User: The target is the Neisseriales UPF0102 protein NMB2089: MRLNHKQGEAGEDAALAFLQSQGCTLLARNWHCAYGEIDLIVKNGGMILFVEVKYRKNRQFGGVAYSISPSKLLKLQRSVEYYLQQNRLTNVPCRLDAVLIEGSRPPEWIQNITG

The starting 70-residue minibinder is: QDTLAVRIPTPEGPFYAFVRPTGRDPSSYELVSAGLTPEEARARRELIRNSPEIRRKIERALREWRRAQQ

Where do they meet?

Model: The binder's first strand pairs with target Asn91, Val92 and Cys94, while its second strand rests Tyr16 and Phe18 against the target helix around Glu81 and Leu84. All structures and outcomes here are computed, with none measured experimentally.

User: What does Thr3Ser+Leu4Phe do to the binder?

Model: Predicted affinity falls sharply. In the first strand, Thr3 originally shares backbone hydrogen bonding with target Cys94, and Leu4 lies against target Asn91, Val92 and Pro93. The new design has no reliable placement, leaving the cause unclear.

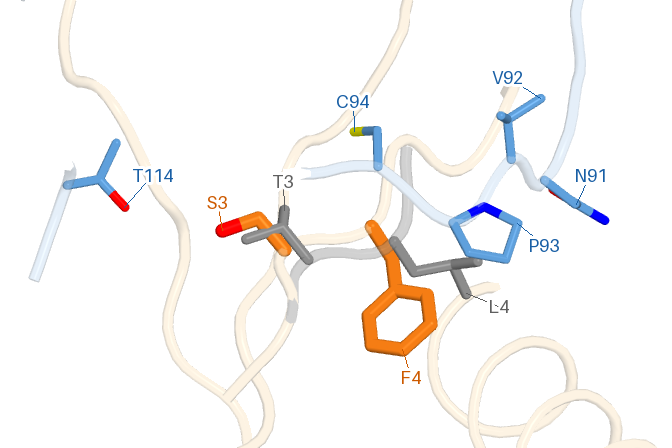
Thr3Ser+Leu4Phe is overlaid on the earlier pose, with old side chains gray, new ones orange, and target residues, including Pro93 and Cys94, blue. Throughout, dashed lines are the polar contacts of just the one model drawn; the discussion ignores those that don't recur across predictions.

User: And Leu4Trp+Phe18Lys?

Model: This is a much poorer predicted binder, with no dependable pose. Phe18 normally nestles against target Val80, Glu81, Leu84 and Cys94. Lysine probably suits that largely nonpolar patch badly, though tryptophan may also crowd the paired strands.

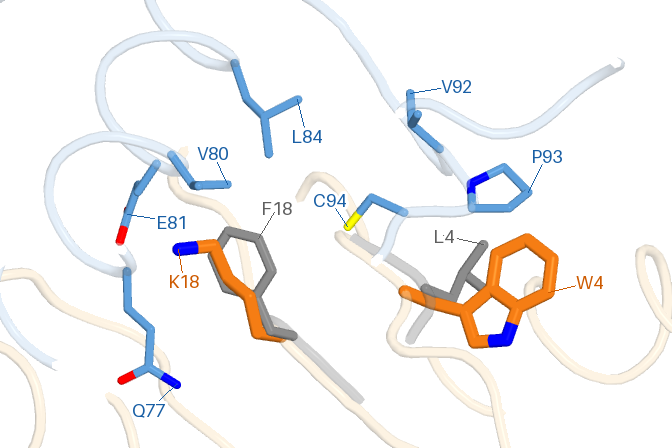
Leu4Trp+Phe18Lys is overlaid on the earlier pose near target Val80, Leu84 and Pro93.

User: What about Phe15Arg+Leu62Ile?

Model: Predicted affinity rises greatly, and this becomes the parent sequence. On the second strand, Phe15 only grazes target Glu81 and Gln85, whereas Arg15 forms a salt bridge with Glu81. Binder Arg44 loses its own bridge there, and binder Arg7 gains a hydrogen bond to Gln85. Position 62 makes no lasting contact either way, so the charge pairing is a plausible but unisolated cause.

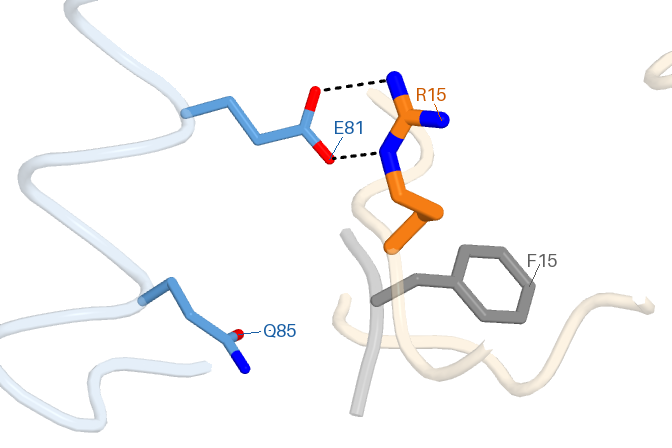
Phe15Arg appears beside target Glu81 and Gln85.

User: How does Ala5Ile+Tyr16Trp fare?

Model: The modelled interface deteriorates severely. Ala5 normally pairs with target Asn91 and Val92, while Tyr16 hydrogen-bonds to the backbone of target Leu84 and Leu89. The binder now sits differently, with Ile5 against target Tyr66 and both new residues against target Ile110. Added bulk or the missing hydroxyl may disfavor the original arrangement.

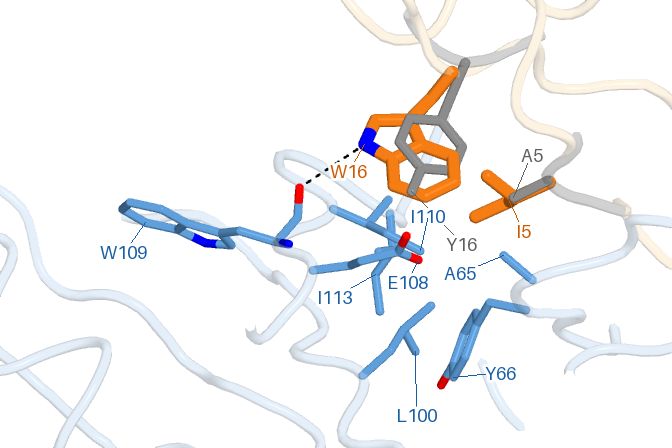
Ala5Ile+Tyr16Trp appears near target Tyr66 and Ile110, with the old binder overlaid on the new pose.

User: And Asp2Val+Ala34Lys?

Model: Predicted affinity increases, so both loop swaps join the parent sequence. Val2 trades aspartate's contacts with target Met47 and Arg95 for nonpolar contact with target Pro93. Lys34 touches target Leu73 and Thr114, as alanine does, perhaps more fully with its long chain. Binder Thr37 gains target Leu74, while binder Leu4 loses target Val92. Neither swap can take sole credit.

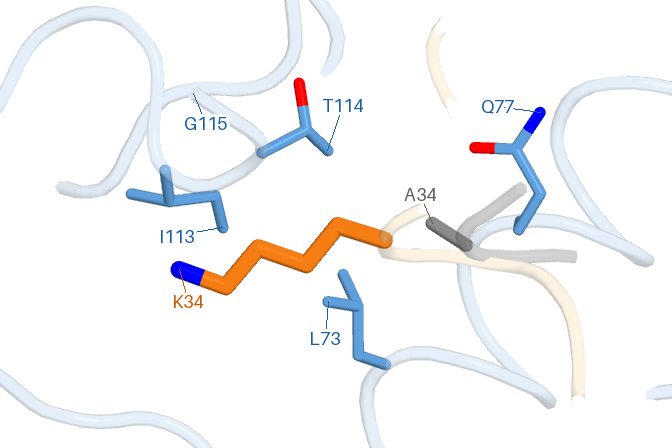
Ala34Lys sits beside target Leu73 and Thr114.

User: What happens with Thr3Tyr+Pro14Asn?

Model: The design is far inferior by the score. Its pose changes, with position 3 pairing with target Ile68 instead of Cys94, and position 14 brushing target Glu108 instead of Gln85. Tyrosine's contacts with target Pro70 and Leu73 may encourage the move.

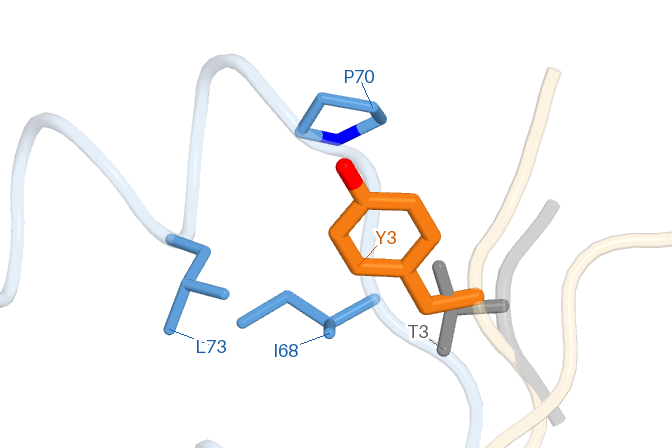
Thr3Tyr appears near target Ile68, Pro70 and Leu73, with the old binder overlaid on the new pose.

User: And Lys34Tyr+Ala41Ser?

Model: Predicted affinity decreases steeply. Tyr34 leaves target Leu73 for Gln77, Val80 and Leu96, and binder Arg15 loses its salt bridge. Helical position 41 has no stable contact, so the ring may be what shifts the binder.

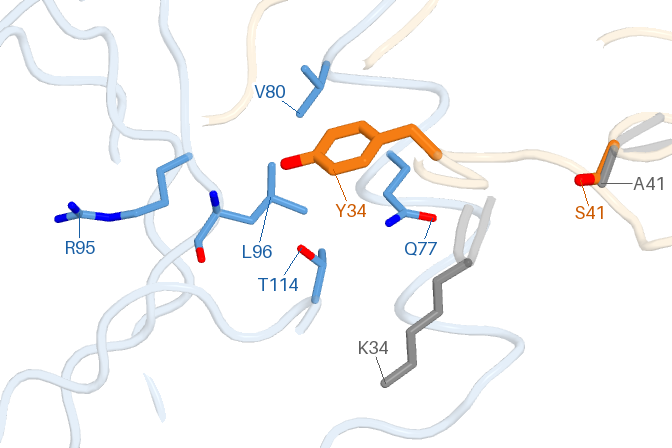
Lys34Tyr+Ala41Ser appears with target Gln77, Val80 and Leu96, the old binder overlaid on the new pose.

User: What about Ser28Glu+Lys34Leu?

Model: It is a far poorer predicted binder. Leu34 meets target Gln77 instead of Leu73 and Thr114, and binder Arg20 loses its hydrogen bond to target Asn112. Loop position 28 stays out of steady contact.

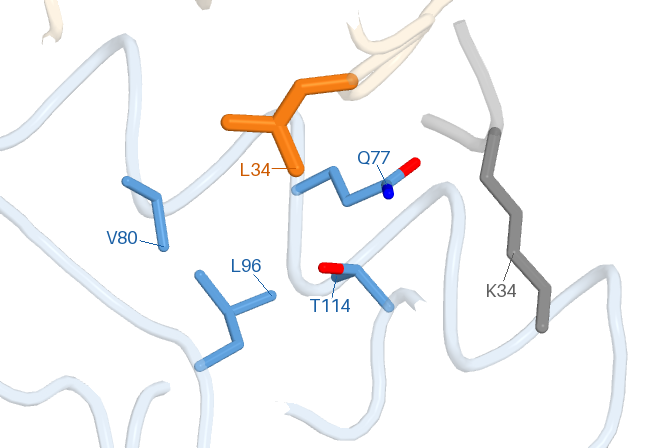
Lys34Leu appears near target Gln77 and Thr114, with the old binder overlaid on the new pose.

User: And Ala5Tyr+Lys34Ser?

Model: Predicted affinity falls heavily, and no trustworthy pose emerges. Tyrosine may not fit where Ala5 pairs with the target strand, and serine may offer target Leu73 and Thr114 less than lysine does.

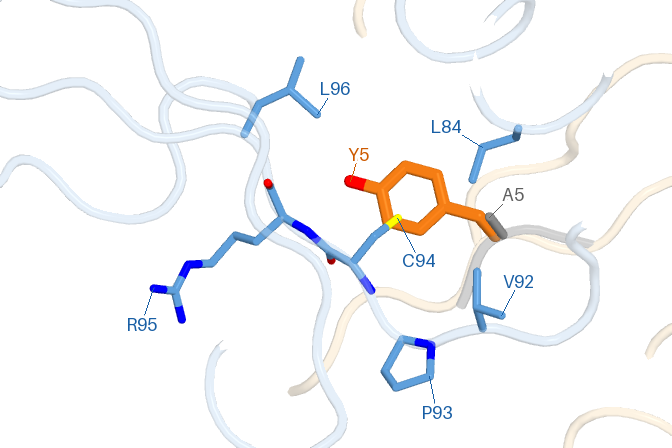
Ala5Tyr is overlaid on the earlier pose near target Leu84, Val92 and Cys94.

User: How does Gly35Leu+Ala61Pro compare?

Model: It is greatly inferior by the score, and its placement is uncertain. In the parent sequence, loop residue Gly35 skims target Leu73, Leu74 and Gln77, while Ala61 touches target Asn91. Leucine could crowd the loop, and proline could disrupt the binder's second helix.

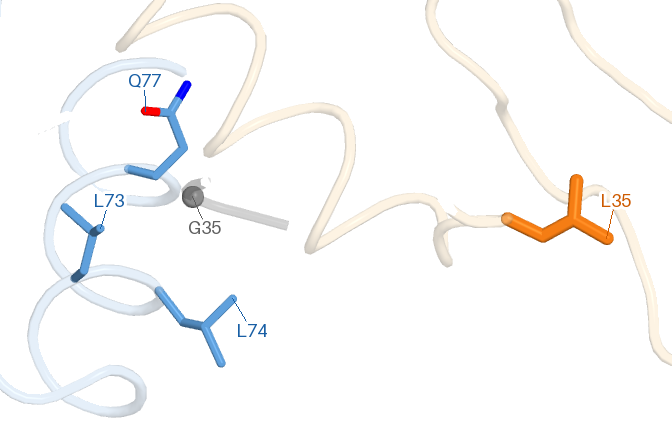
Gly35Leu is overlaid on the earlier pose near target Leu73, Leu74 and Gln77.

User: And Arg20Ala+Leu36Gln?

Model: Predicted affinity decreases. Alanine cannot keep the second strand's Arg20 hydrogen bond to target Asn112. In the binder's loop, position 36 loses its faint contact with target Leu74, and Thr37 lets go of it too. Either swap could be responsible.

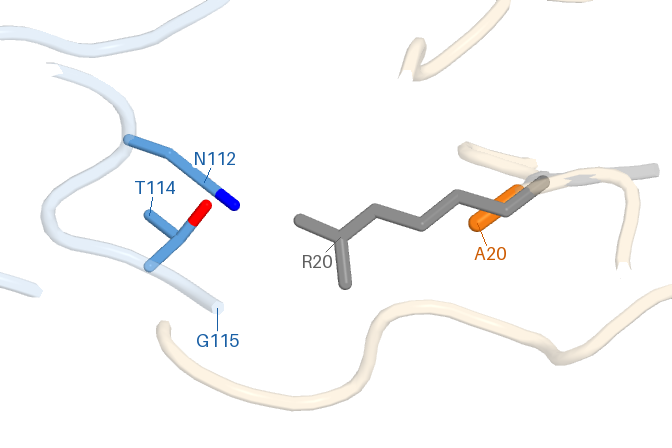
Arg20Ala appears beside target Asn112 and Thr114.

User: What does Pro14Glu+Lys34Gln do?

Model: The modelled interface deteriorates. Gln34 keeps target Thr114 but loses Leu73, and Glu14 gives up proline's light touch on target Gln85. Binder Arg7 also loses its backbone hydrogen bond with target Thr90.

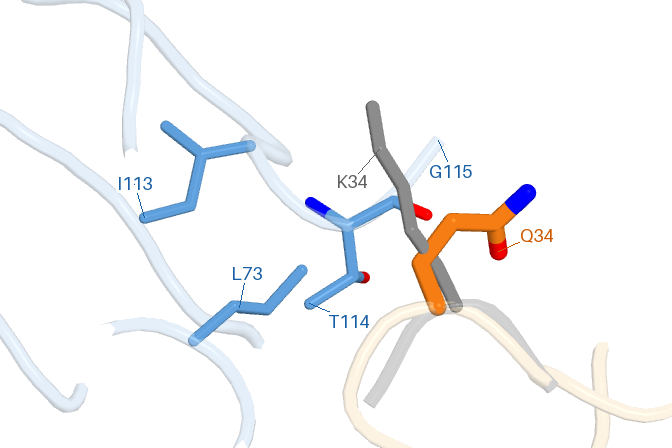
Lys34Gln is shown with target Leu73 and Thr114.

User: And Ala5Leu+Ala61Gln?

Model: This is a much poorer predicted binder, lacking a credible pose. Both alanines normally sit by target Asn91. Every larger residue tried at binder position 5 accompanies a large loss, suggesting little room there, although none comes alone.

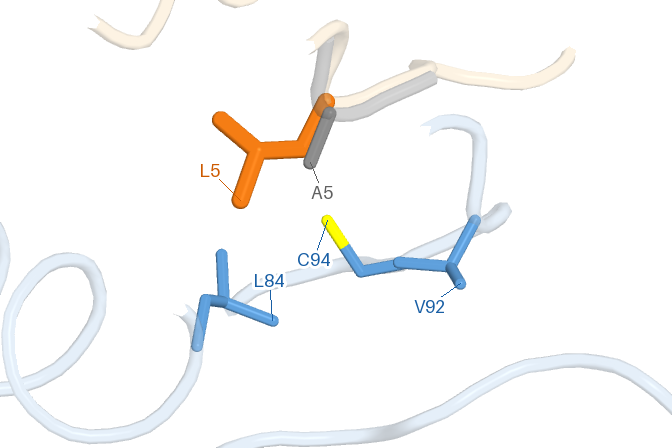
Ala5Leu is overlaid on the earlier pose near target Leu84, Val92 and Cys94.

User: What about Leu4Ile+Val32Leu?

Model: Predicted affinity falls markedly. Position 4 moves from target Pro93 to Asn91, and loop position 32 stops brushing target Thr114. Binder Lys34 also loses Thr114, and binder Arg15 its salt bridge. Isoleucine's branching near the backbone may nudge the strand.

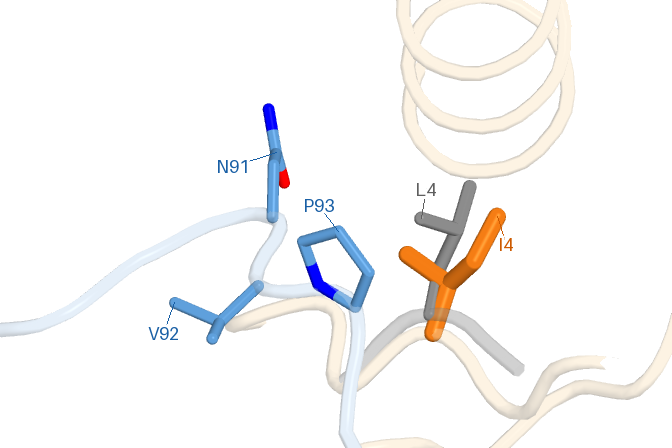
Leu4Ile lies beside target Asn91, Val92 and Pro93.

User: And Arg7Leu+Ala61Val?

Model: By the score, it is far inferior. On the first strand, leucine cannot reproduce arginine's hydrogen bond to target Gln85, and the backbone bond moves from target Thr90 to Asn91. Val61 retains alanine's contact with Asn91, but binder Arg15 loses its salt bridge.

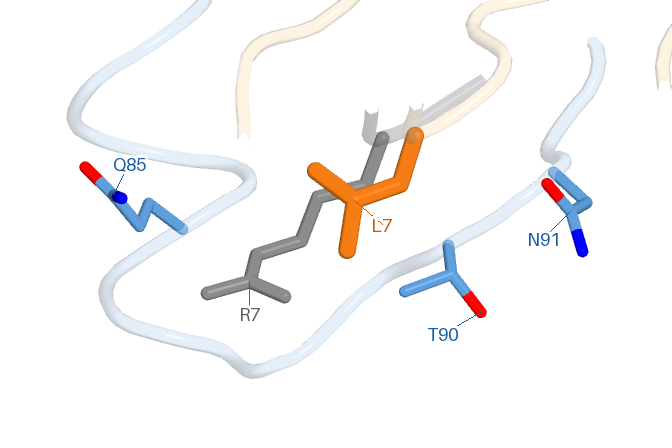
Arg7Leu appears with target Gln85, Thr90 and Asn91.

User: How does Lys34Ile+Glu46Arg fare?

Model: The modelled interface deteriorates badly. Ile34 exchanges target Leu73 and Thr114 for Gln77, which binder Phe18 stops touching, and binder Arg15's salt bridge disappears. Helical position 46 has no persistent contact, so the loop swap seems the likelier cause.

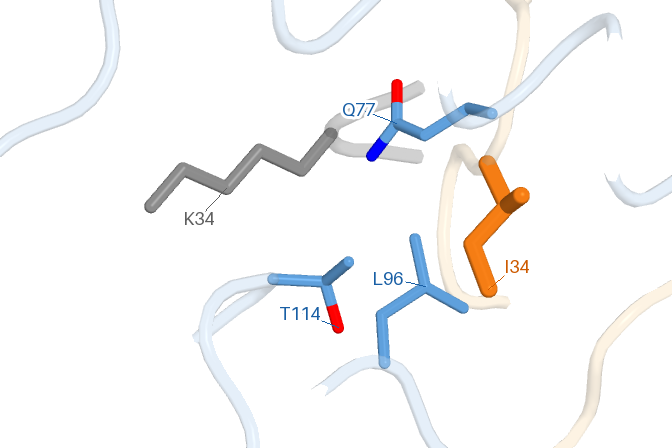
Lys34Ile appears near target Gln77 and Thr114, with the old binder overlaid on the new pose.

User: And Leu36His+Glu40Asp?

Model: Predicted affinity is essentially unchanged, so the parent sequence stays. Where Leu36 grazes target Leu74, His36 touches target Gln77 and hydrogen-bonds to Glu81. In the binder's first helix, the shorter Asp40 loses glutamate's salt bridge to target Arg78. Gain and loss may cancel.

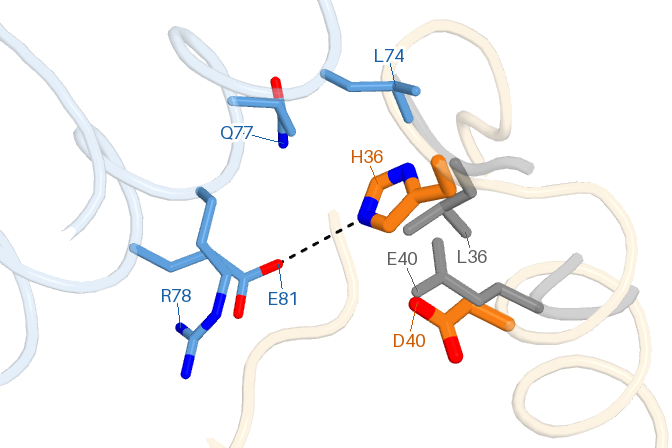
Leu36His+Glu40Asp is shown with target Gln77, Arg78 and Glu81.

User: What about Pro14Ser+Lys34Leu?

Model: Predicted affinity decreases sharply. Leu34 keeps target Leu73 and Thr114, and Ser14 gains a backbone hydrogen bond with target Gln85, so local contacts do not explain it. Losses elsewhere might: binder Arg7, Phe18 and Thr37 lose target Gln85, Gln77 and Leu74, respectively.

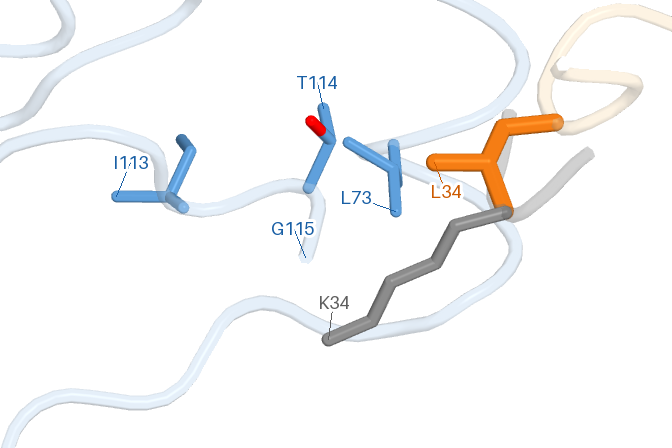
Lys34Leu sits beside target Leu73 and Thr114.

User: Which design ranks highest overall?

Model: The one carrying Asp2Val+Phe15Arg+Ala34Lys+Leu62Ile is a far better predicted binder than the start, with a confidently modelled interface: QVTLAVRIPTPEGPRYAFVRPTGRDPSSYELVSKGLTPEEARARRELIRNSPEIRRKIERAIREWRRAQQ

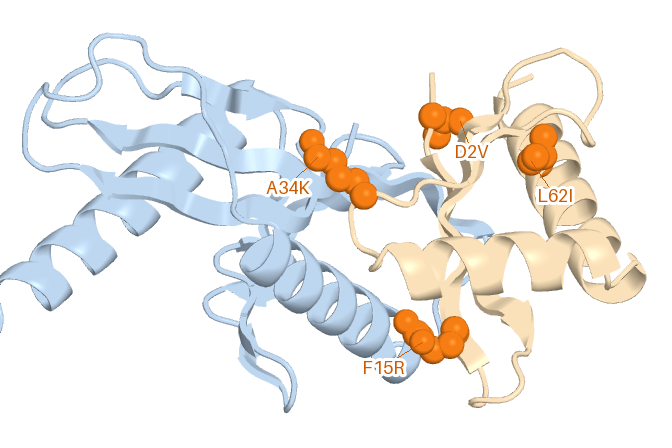
The whole complex shows the target pale blue, the binder pale orange, and side chains differing from the start as orange spheres.

User: What does this target want from a binder?

Model: The predictions favor a strand that pairs with target Asn91, Val92 and Cys94 through Thr3 and a small Ala5, with nonpolar binder Val2, Leu4 and Trp65 covering target Pro93. Against the target helix, they favor aromatic Tyr16 and Phe18, flanked by polar partners: binder Arg15 for target Glu81, and binder Arg7 for target Gln85. Binder Arg20 reaches target Asn112, while the long Lys34 spans target Leu73 and Thr114.

They disfavor bulk at binder position 5, aromatic or beta-branched residues at 4, charge at 18, and the replacements tried for Lys34. Because the swaps come in pairs, each single-position preference remains an inference.